A binder for this site on a bacterial manganese-dependent 2,3-dihydroxybiphenyl 1,2-dioxygenase faced a chemically mixed surface. Across a helix, neighbouring strands and several loops, nonpolar side chains lay among aspartates and arginines. Covering the nonpolar groups is generally favourable, but stripping water from the charges beside them is costly unless new polar partners take its place.

The target had the sequence: MVFYRRAGRHPSLLQEYHRYRGPGLQRLDHFNLFCPDVPRAMAYYTDRLGFRLTEYTVDRADRVWAAWLQRKGNVHDVALTTGAGPRLHHFAYWVPDPLAVLRAADALGGAGQVEAIERGPGRHGISNAMFLYLRDPDGHRVELYTGDYLAVDPEFEPIRWSLDDPRRQTLWGQRAPESWFQEGSPVAGFDGKPVPPQPVT

The starting binder, a nanobody (VHH), had the sequence: DVQLVESGGGLVQAGGSLRLSCAASGFTSGDSYYYWGRQAPGKGREWVSGISESSGYIAYASSVKGRFTISRDNAKNTLYLQMNNLKPEDTALYYCAKVDLGRGGTLYWGQGTQVTVSS

The predicted pose of the binder on its target:
Amino acid sequence: MVFYRRAGRHPSLLQEYHRYRGPGLQRLDHFNLFCPDVPRAMAYYTDRLGFRLTEYTVDRADRVWAAWLQRKGNVHDVALTTGAGPRLHHFAYWVPDPLAVLRAADALGGAGQVEAIERGPGRHGISNAMFLYLRDPDGHRVELYTGDYLAVDPEFEPIRWSLDDPRRQTLWGQRAPESWFQEGSPVAGFDGKPVPPQPVT
Amino acid sequence: DVQLVESGGGLVQAGGSLRLSCAASGFTSGDSYYYWGRQAPGKGREWVSGISESSGYIAYASSVKGRFTISRDNAKNTLYLQMNNLKPEDTALYYCAKVDLGRGGTLYWGQGTQVTVSS
Repeated sequence: MVFYRRAGRHPSLLQEYHRYRGPGLQRLDHFNLFCPDVPRAMAYYTDRLGFRLTEYTVDRADRVWAAWLQRKGNVHDVALTTGAGPRLHHFAYWVPDPLAVLRAADALGGAGQVEAIERGPGRHGISNAMFLYLRDPDGHRVELYTGDYLAVDPEFEPIRWSLDDPRRQTLWGQRAPESWFQEGSPVAGFDGKPVPPQPVT
Repeated sequence: DVQLVESGGGLVQAGGSLRLSCAASGFTSGDSYYYWGRQAPGKGREWVSGISESSGYIAYASSVKGRFTISRDNAKNTLYLQMNNLKPEDTALYYCAKVDLGRGGTLYWGQGTQVTVSS
């Protein structure tokens, strides 16, 4: 006697979003730092630490507002962004491809953790990378990042962007939330109280 | 090849003034950021003031703000530092620097000009 209707059921992953796998993080790729004076900080990195500039943004006063600095040959190892600081803005992990970015969003949504997604998915104009920004339980911003380019030619001319160009941040036109511009990683003092960042001067 | 040559240093009494010049030669294409630094005897290099190519962005170290003025003359390709109300602690070798944004942030330095402020 065969009772196929009474055999163990194999779960279907259709409609079981909480069981989706993550994106397959591969390497720590870069940091972004809030700096009150990016031109000054950029000069330190290029002079003292041997970084090379690949992309940068300028404001209407011709101030370098943000700078992308490389050592390992892709777009950056460090980015410097004008903002109240010093603060870590985010750190980024490389994922294999753009589908991995979407699967990370699926995994978070399926786990009921969609509120961890701060920004994205999207494509940066700067770097050409696909991205997703998360806030971890301690408030650190983590970027999932893929699809940038190699700039290993010593004659590579860095790419200049106006701050008035919205495509610099998100090629698809979606705006970053205000939190992405204003907030870095939380810092606690020795008394356990928050330490405010110093303002841009 | 880019060269930077400072001039205008010298001996001055406290409260006095000097104007430093930095003549740049050699072609670079693209945008640049310029600054003055200084190095006192037995001390590390100190950033003093910076200016963008267009002169639209200017910044000063807190120790010199209100006393020093940075400027550029694009027609002469010359960077200036007007130093007023000089103090003995301003005694240093003053040098100019150029950050060539078109060349990946490559930095060029001058040899420096000595400023000595007597009390």

All structures and binding outcomes described here were computed predictions, not measurements. Each trial made one substitution in the parent sequence, meaning the best design up to that point, and was judged against it. Residues were numbered sequentially along each chain, not by an antibody scheme, and CDR1 to CDR3 denote the binder's variable loops.

## Trial 1: Y33F

Y33F removed the hydroxyl from a CDR1 tyrosine, and the modelled interface deteriorated sharply. Binder Tyr33 had rested against Pro39 in the target helix, whereas the variant could not be placed reliably on the target. Since phenylalanine retains the ring, the result suggested a role for the hydroxyl that this contact alone did not explain.

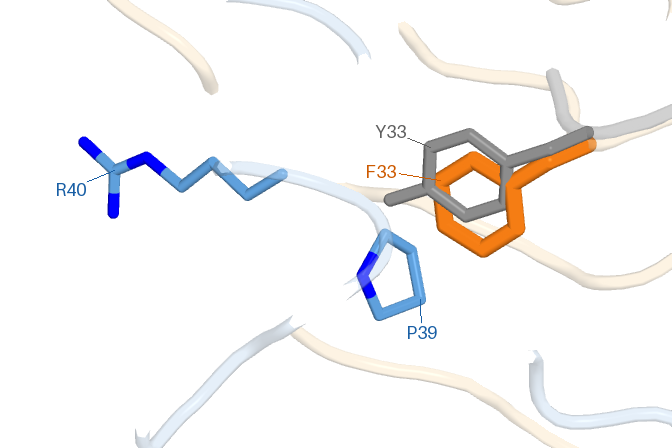
Y33F beside target Pro39 and Arg40, with the old side chain in grey, the new one in orange and target residues in blue. These views use one predicted model apiece and draw its polar contacts as dashes; the discussion ignores those that don't recur across predictions.

## Trial 2: E53Q

E53Q exchanged a CDR2 carboxylate for an amide and made the nanobody more likely to bind, by the model. Both side chains only grazed target Asp62, and elsewhere a backbone hydrogen bond between binder Tyr57 and target Ala61 was lost. The gain may therefore have come from removing a negative charge near Asp62. Gln53 was carried forward.

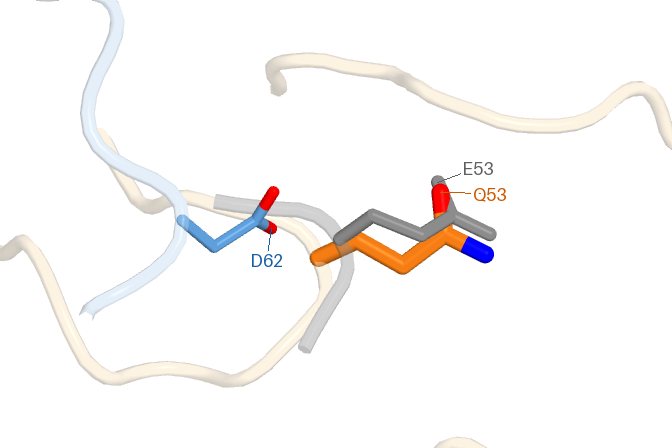
E53Q near target Asp62.

## Trial 3: S54V

With S54V, also in CDR2, predicted binding became much less likely. Binder Ser54 had lain against target Asp62 and shared a backbone-mediated hydrogen bond with it; the variant had no dependable bound structure. A branched, nonpolar side chain was probably a poor neighbour for a carboxylate at such close range.

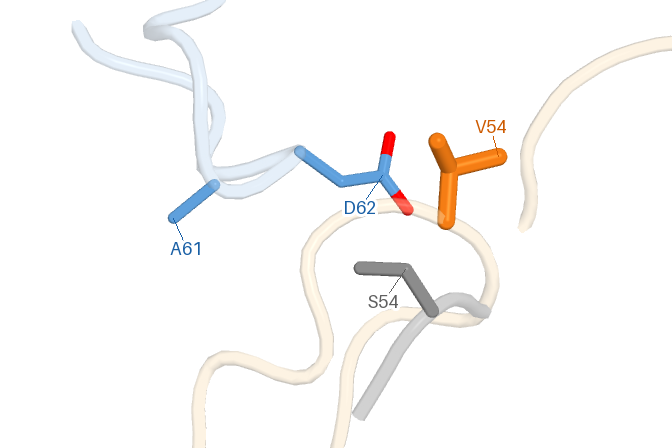
S54V laid onto the parent's pose, with target Ala61 and Asp62.

## Trial 4: G105Y

G105Y introduced an aromatic ring into CDR3, and the modelled interface deteriorated greatly. In the parent sequence, Gly105 had lightly touched target Thr46 and Leu53, but with tyrosine no convincing complex emerged. The loop may have run too close to the target to accommodate a large side chain.

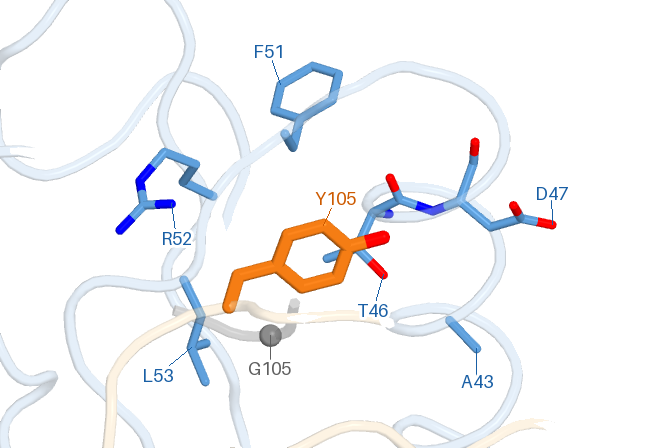
G105Y superimposed on the parent's pose, among target residues including Thr46, Asp47 and Leu53.

## Trial 5: G104D

Replacing the adjacent CDR3 glycine with aspartate, G104D, left the design far less likely to bind, by the model. Binder Gly104 had formed a main-chain hydrogen bond with the backbone of Leu53 in a target strand. The variant's position was uncertain. Glycine adopts conformations that other residues tolerate poorly, and this pairing plausibly depended on that freedom or on its small size.

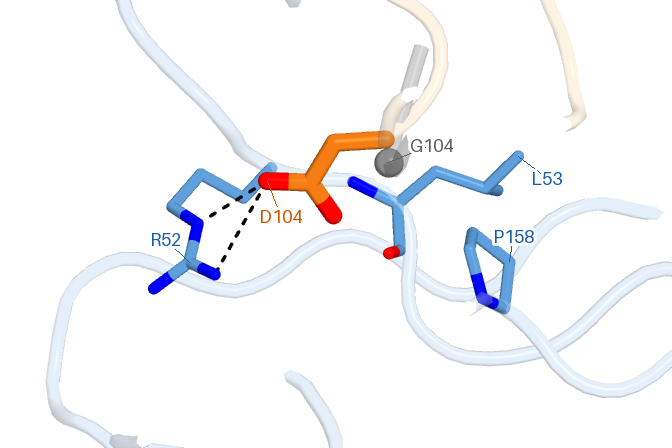
G104D with target Arg52, Leu53 and Pro158.

## Trial 6: S52Y

The CDR2 substitution S52Y caused a large deterioration in the modelled interface. Binder Ser52 had sat against target Asp62, and the tyrosine variant found no well-defined placement. A likely reason was crowding, since a phenol ring needs much more room against the target loop than serine does.

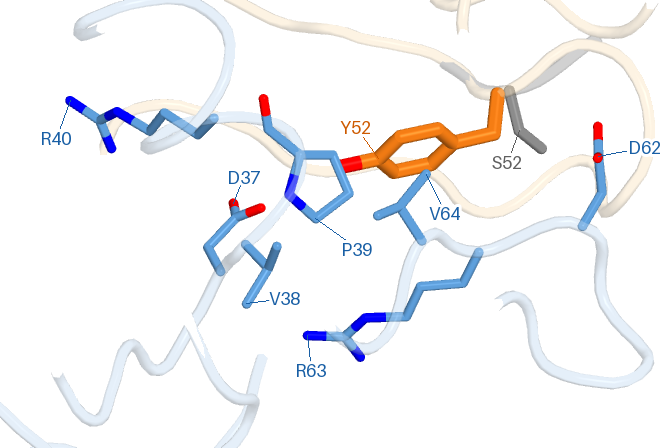
S52Y laid onto the parent's pose, with target residues including Pro39, Asp62, Arg63 and Val64.

## Trial 7: A59P

After A59P, at the end of CDR2, the model rated binding much less likely. Binder Ala59 had made only glancing contact with target Asp37, yet the variant gave no trustworthy complex. Proline restricts the backbone and lacks an amide hydrogen, so it may have distorted the segment supporting binder Tyr57, which contacted target Asp37, Pro39 and Arg63.

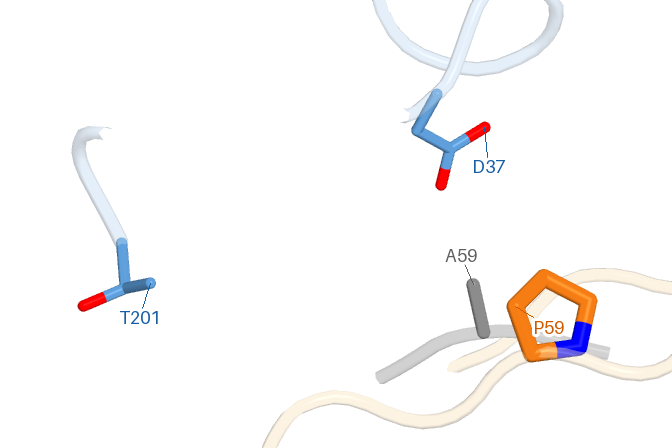
A59P near target Asp37 and Thr201.

## Trial 8: Y35H

Y35H put a smaller, more polar ring into CDR1, and the modelled interface deteriorated severely. Binder Tyr35 had leaned on Ala43 of the target helix; with histidine, the binding geometry was unresolved. Histidine may have covered the alanine methyl group less well, or given less support to neighbouring binder residues.

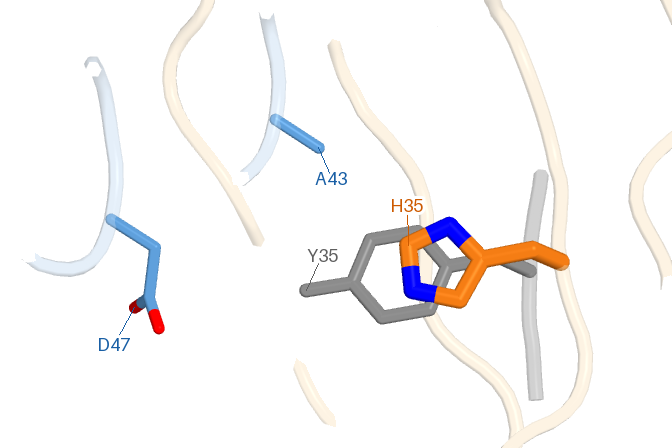
Y35H beside target Ala43 and Asp47.

## Trial 9: L101V

Shortening a CDR3 side chain through L101V made the nanobody far less likely to bind, by the model. Binder Leu101 had nestled against target Met42, Leu53 and Tyr56, a hydrophobic patch spanning helix and strand. The variant could not be positioned with confidence. Valine is also nonpolar, but it branches closer to the backbone and probably lacked the necessary reach.

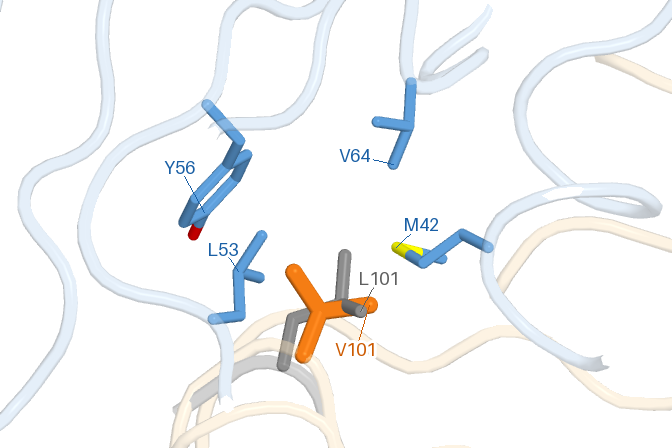
L101V with target Met42, Leu53, Tyr56 and Val64.

## Trial 10: L101A

L101A reduced the same side chain to a methyl group, and the modelled interface again deteriorated sharply. No reliable arrangement replaced the leucine's contacts with target Met42, Leu53 and Tyr56. Together, the valine and alanine results implied that nonpolar character was insufficient without enough length and volume to cover the patch.

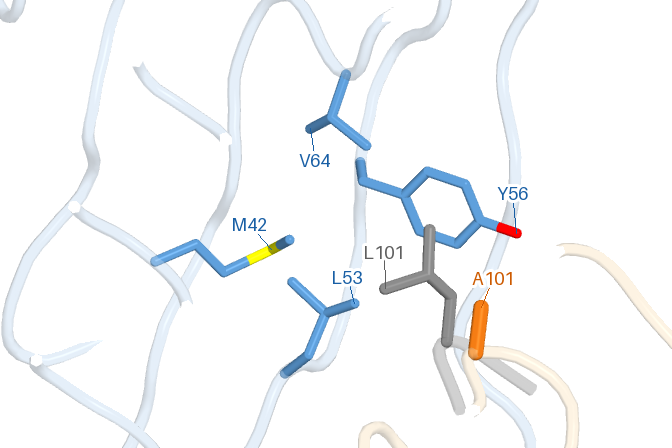
L101A superimposed on the parent's pose, with target Met42, Leu53, Tyr56 and Val64.

## Trial 11: L107V

L107V shortened another CDR3 leucine, and the modelled interface improved. Binder Val107 lay against target Asp47 as leucine had, while Trp109 in the binder framework gained a hydrogen bond to that aspartate. The smaller side chain may have let the carboxylate approach the indole NH, giving a partly covered charge a polar partner. Val107 joined Gln53 in the parent sequence.

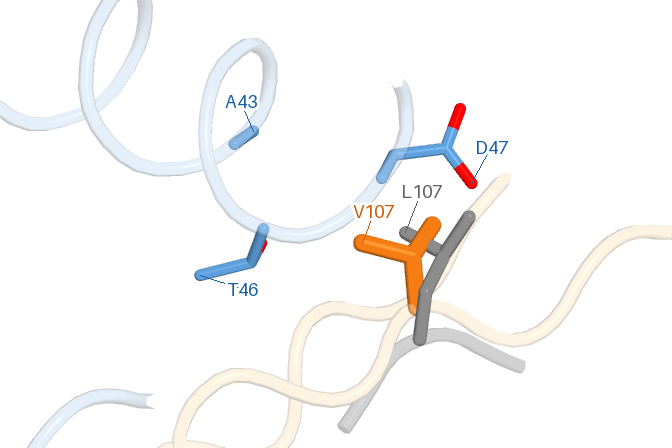
L107V beside target Ala43, Thr46 and Asp47.

## Trial 12: Y33E

With Y33E, which replaced a CDR1 aromatic residue with an acid, binding became much less likely in the model. Binder Tyr33 had contacted target Pro39, and the variant lacked a credible bound orientation. Aromatic faces pair well with proline rings, and a flexible, charged glutamate presumably could replace neither the ring nor the hydroxyl at its tip.

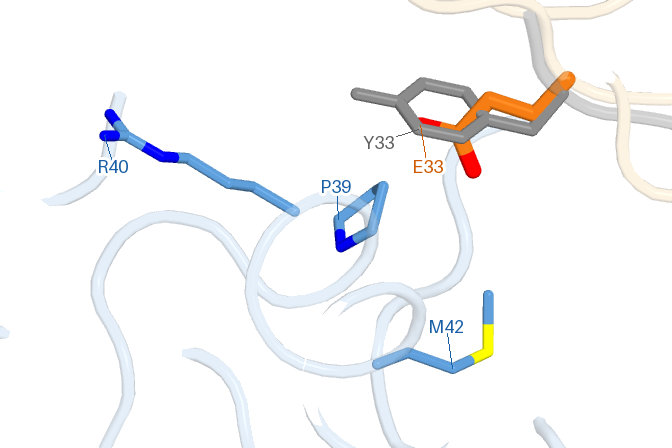
Y33E laid onto the parent's pose, with target Pro39, Arg40 and Met42.

## Trial 13: T106K

T106K added a positive charge to CDR3 and made the design more likely to bind, by the model. Neither threonine nor lysine touched the target consistently, so the contacts did not explain the gain. Longer-range attraction to acidic target residues or an effect on loop shape were possibilities. Lys106 was retained in the parent sequence.

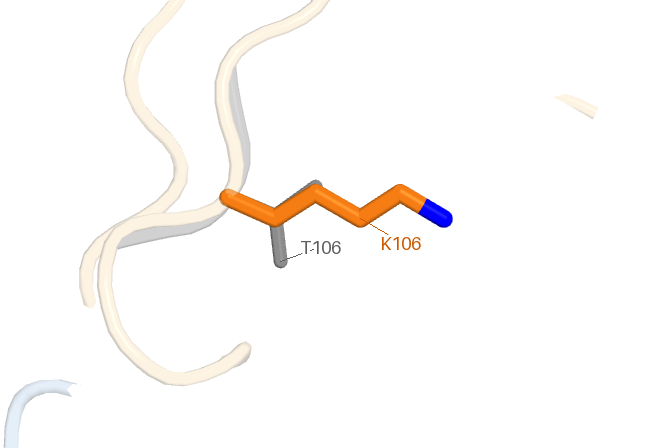
T106K, with no target residue close enough to be drawn.

## Trial 14: Y33F

Y33F was tried in the parent sequence that now carried Gln53, Lys106 and Val107, and the modelled interface deteriorated greatly. This time binder Phe33 could be placed, and it rested on target Pro39 just as tyrosine had. Keeping the ring contact thus appeared insufficient, although no hydrogen bond to the target accounted for the hydroxyl's value.

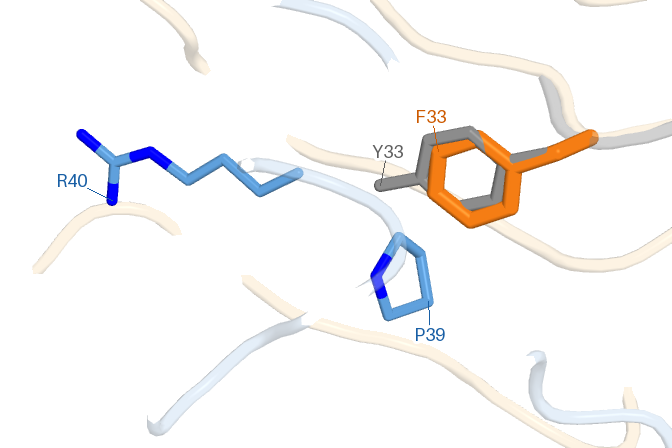
Y33F with target Pro39 and Arg40.

## Trial 15: S54E

S54E placed an acid in CDR2, leaving the nanobody far less likely to bind, by the model. The binder shifted on the target, and Glu54 kept neither the packing nor the backbone hydrogen bond that serine had made with target Asp62. Binder Ser52 lost its contact with Asp62 as well. Charge repulsion probably contributed, although the earlier valine result suggested that added bulk was also unwelcome.

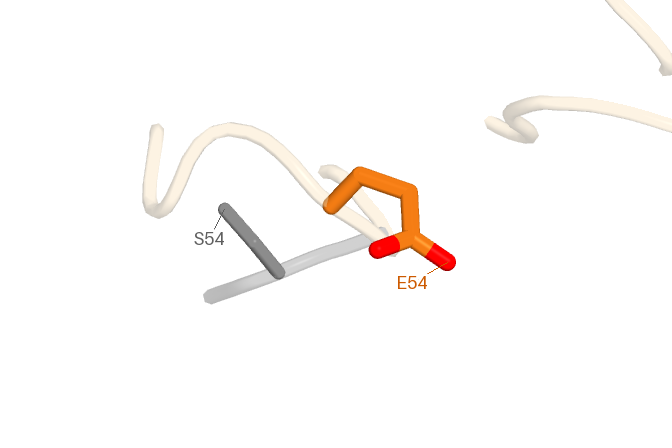
S54E, with the parent binder laid onto the variant's pose and no target residue near enough to be drawn.

## Trial 16: G102E

G102E, in CDR3, brought a steep deterioration of the modelled interface. Binder Gly102 had brushed target Phe156, Glu157 and Pro158, and no dependable complex was obtained with glutamate. Repulsion from Glu157, crowding and reduced flexibility next to binder Leu101 were all plausible causes that this trial could not separate.

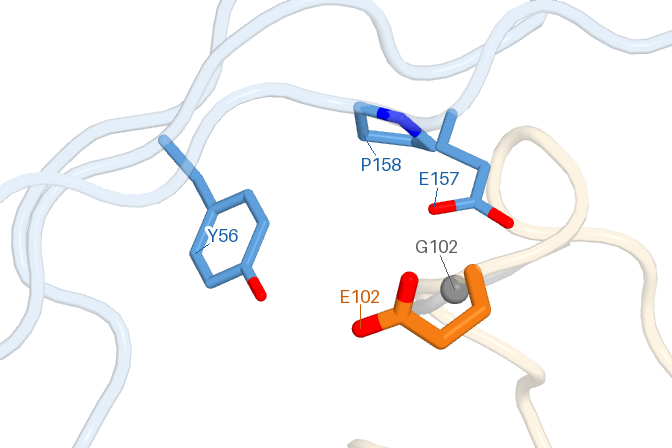
G102E near target Tyr56, Glu157 and Pro158.

## Trial 17: D31E

D31E lengthened an acidic CDR1 side chain, and the modelled interface was essentially unchanged. Like aspartate, binder Glu31 formed a salt bridge with target Arg160 and a hydrogen bond with target Tyr56, while remaining near the like charge of target Asp62. The carboxylate apparently served equally well at either length, and the parent sequence kept Asp31.

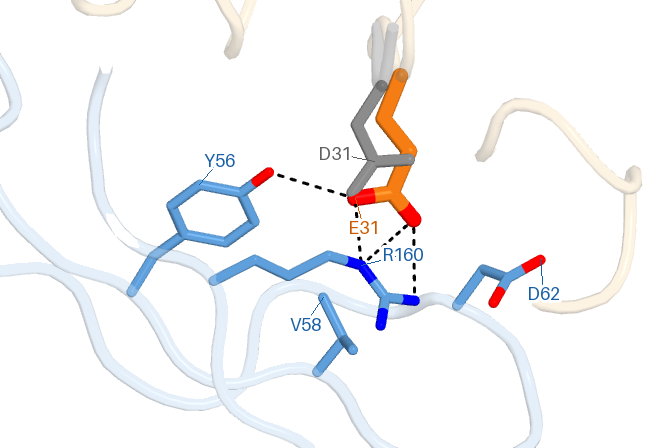
D31E with target Tyr56, Val58, Asp62 and Arg160.

## The resulting design and the site's preferences

The best design in the series combined E53Q, T106K and L107V. By the model, it was far more likely to bind than the starting nanobody. Its interface was predicted with confidence and again included the backbone hydrogen bond between binder Tyr57 and target Ala61.

Its sequence was: DVQLVESGGGLVQAGGSLRLSCAASGFTSGDSYYYWGRQAPGKGREWVSGISQSSGYIAYASSVKGRFTISRDNAKNTLYLQMNNLKPEDTALYYCAKVDLGRGGKVYWGQGTQVTVSS

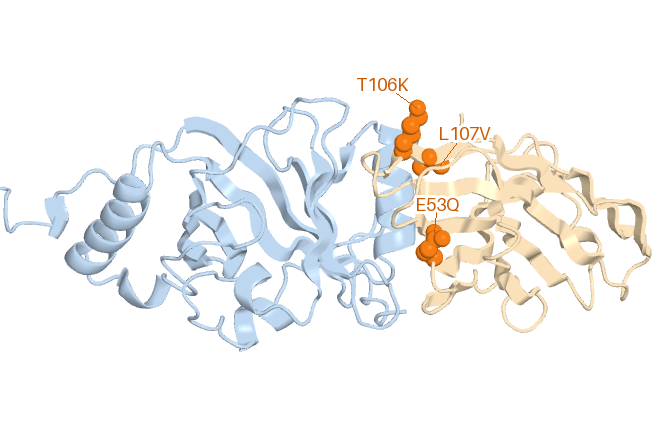
The whole final complex, with the target in pale blue, the binder in pale orange and side chains that differ from the start as orange spheres.

On the nonpolar parts of the site, the predictions favoured substantial binder side chains: leucine at 101 against target Met42, Leu53 and Tyr56, and tyrosines at 33 and 35 along the helix. Shortening Leu101, removing the Tyr33 hydroxyl or exchanging Tyr35 for histidine was strongly disfavoured. Binder Tyr57, and Trp47 against target Arg40, also formed part of the modelled interface but were never varied.

Where the binder's loops approached the target, the predictions favoured small residues: serines at 52 and 54 beside target Asp62, and glycines at 102, 104 and 105, the last two making backbone hydrogen bonds to target Leu53 and Thr46, respectively. Bulkier or acidic replacements at these positions, like proline at 59, were changes to avoid.

Around the target's charges, the predictions favoured either acid at binder position 31 facing Arg160, glutamine over glutamate at 53 near Asp62, and valine over leucine at 107, with binder Trp109 hydrogen-bonded to Asp47. They also preferred lysine to threonine at 106, although it had no steady partner on the target.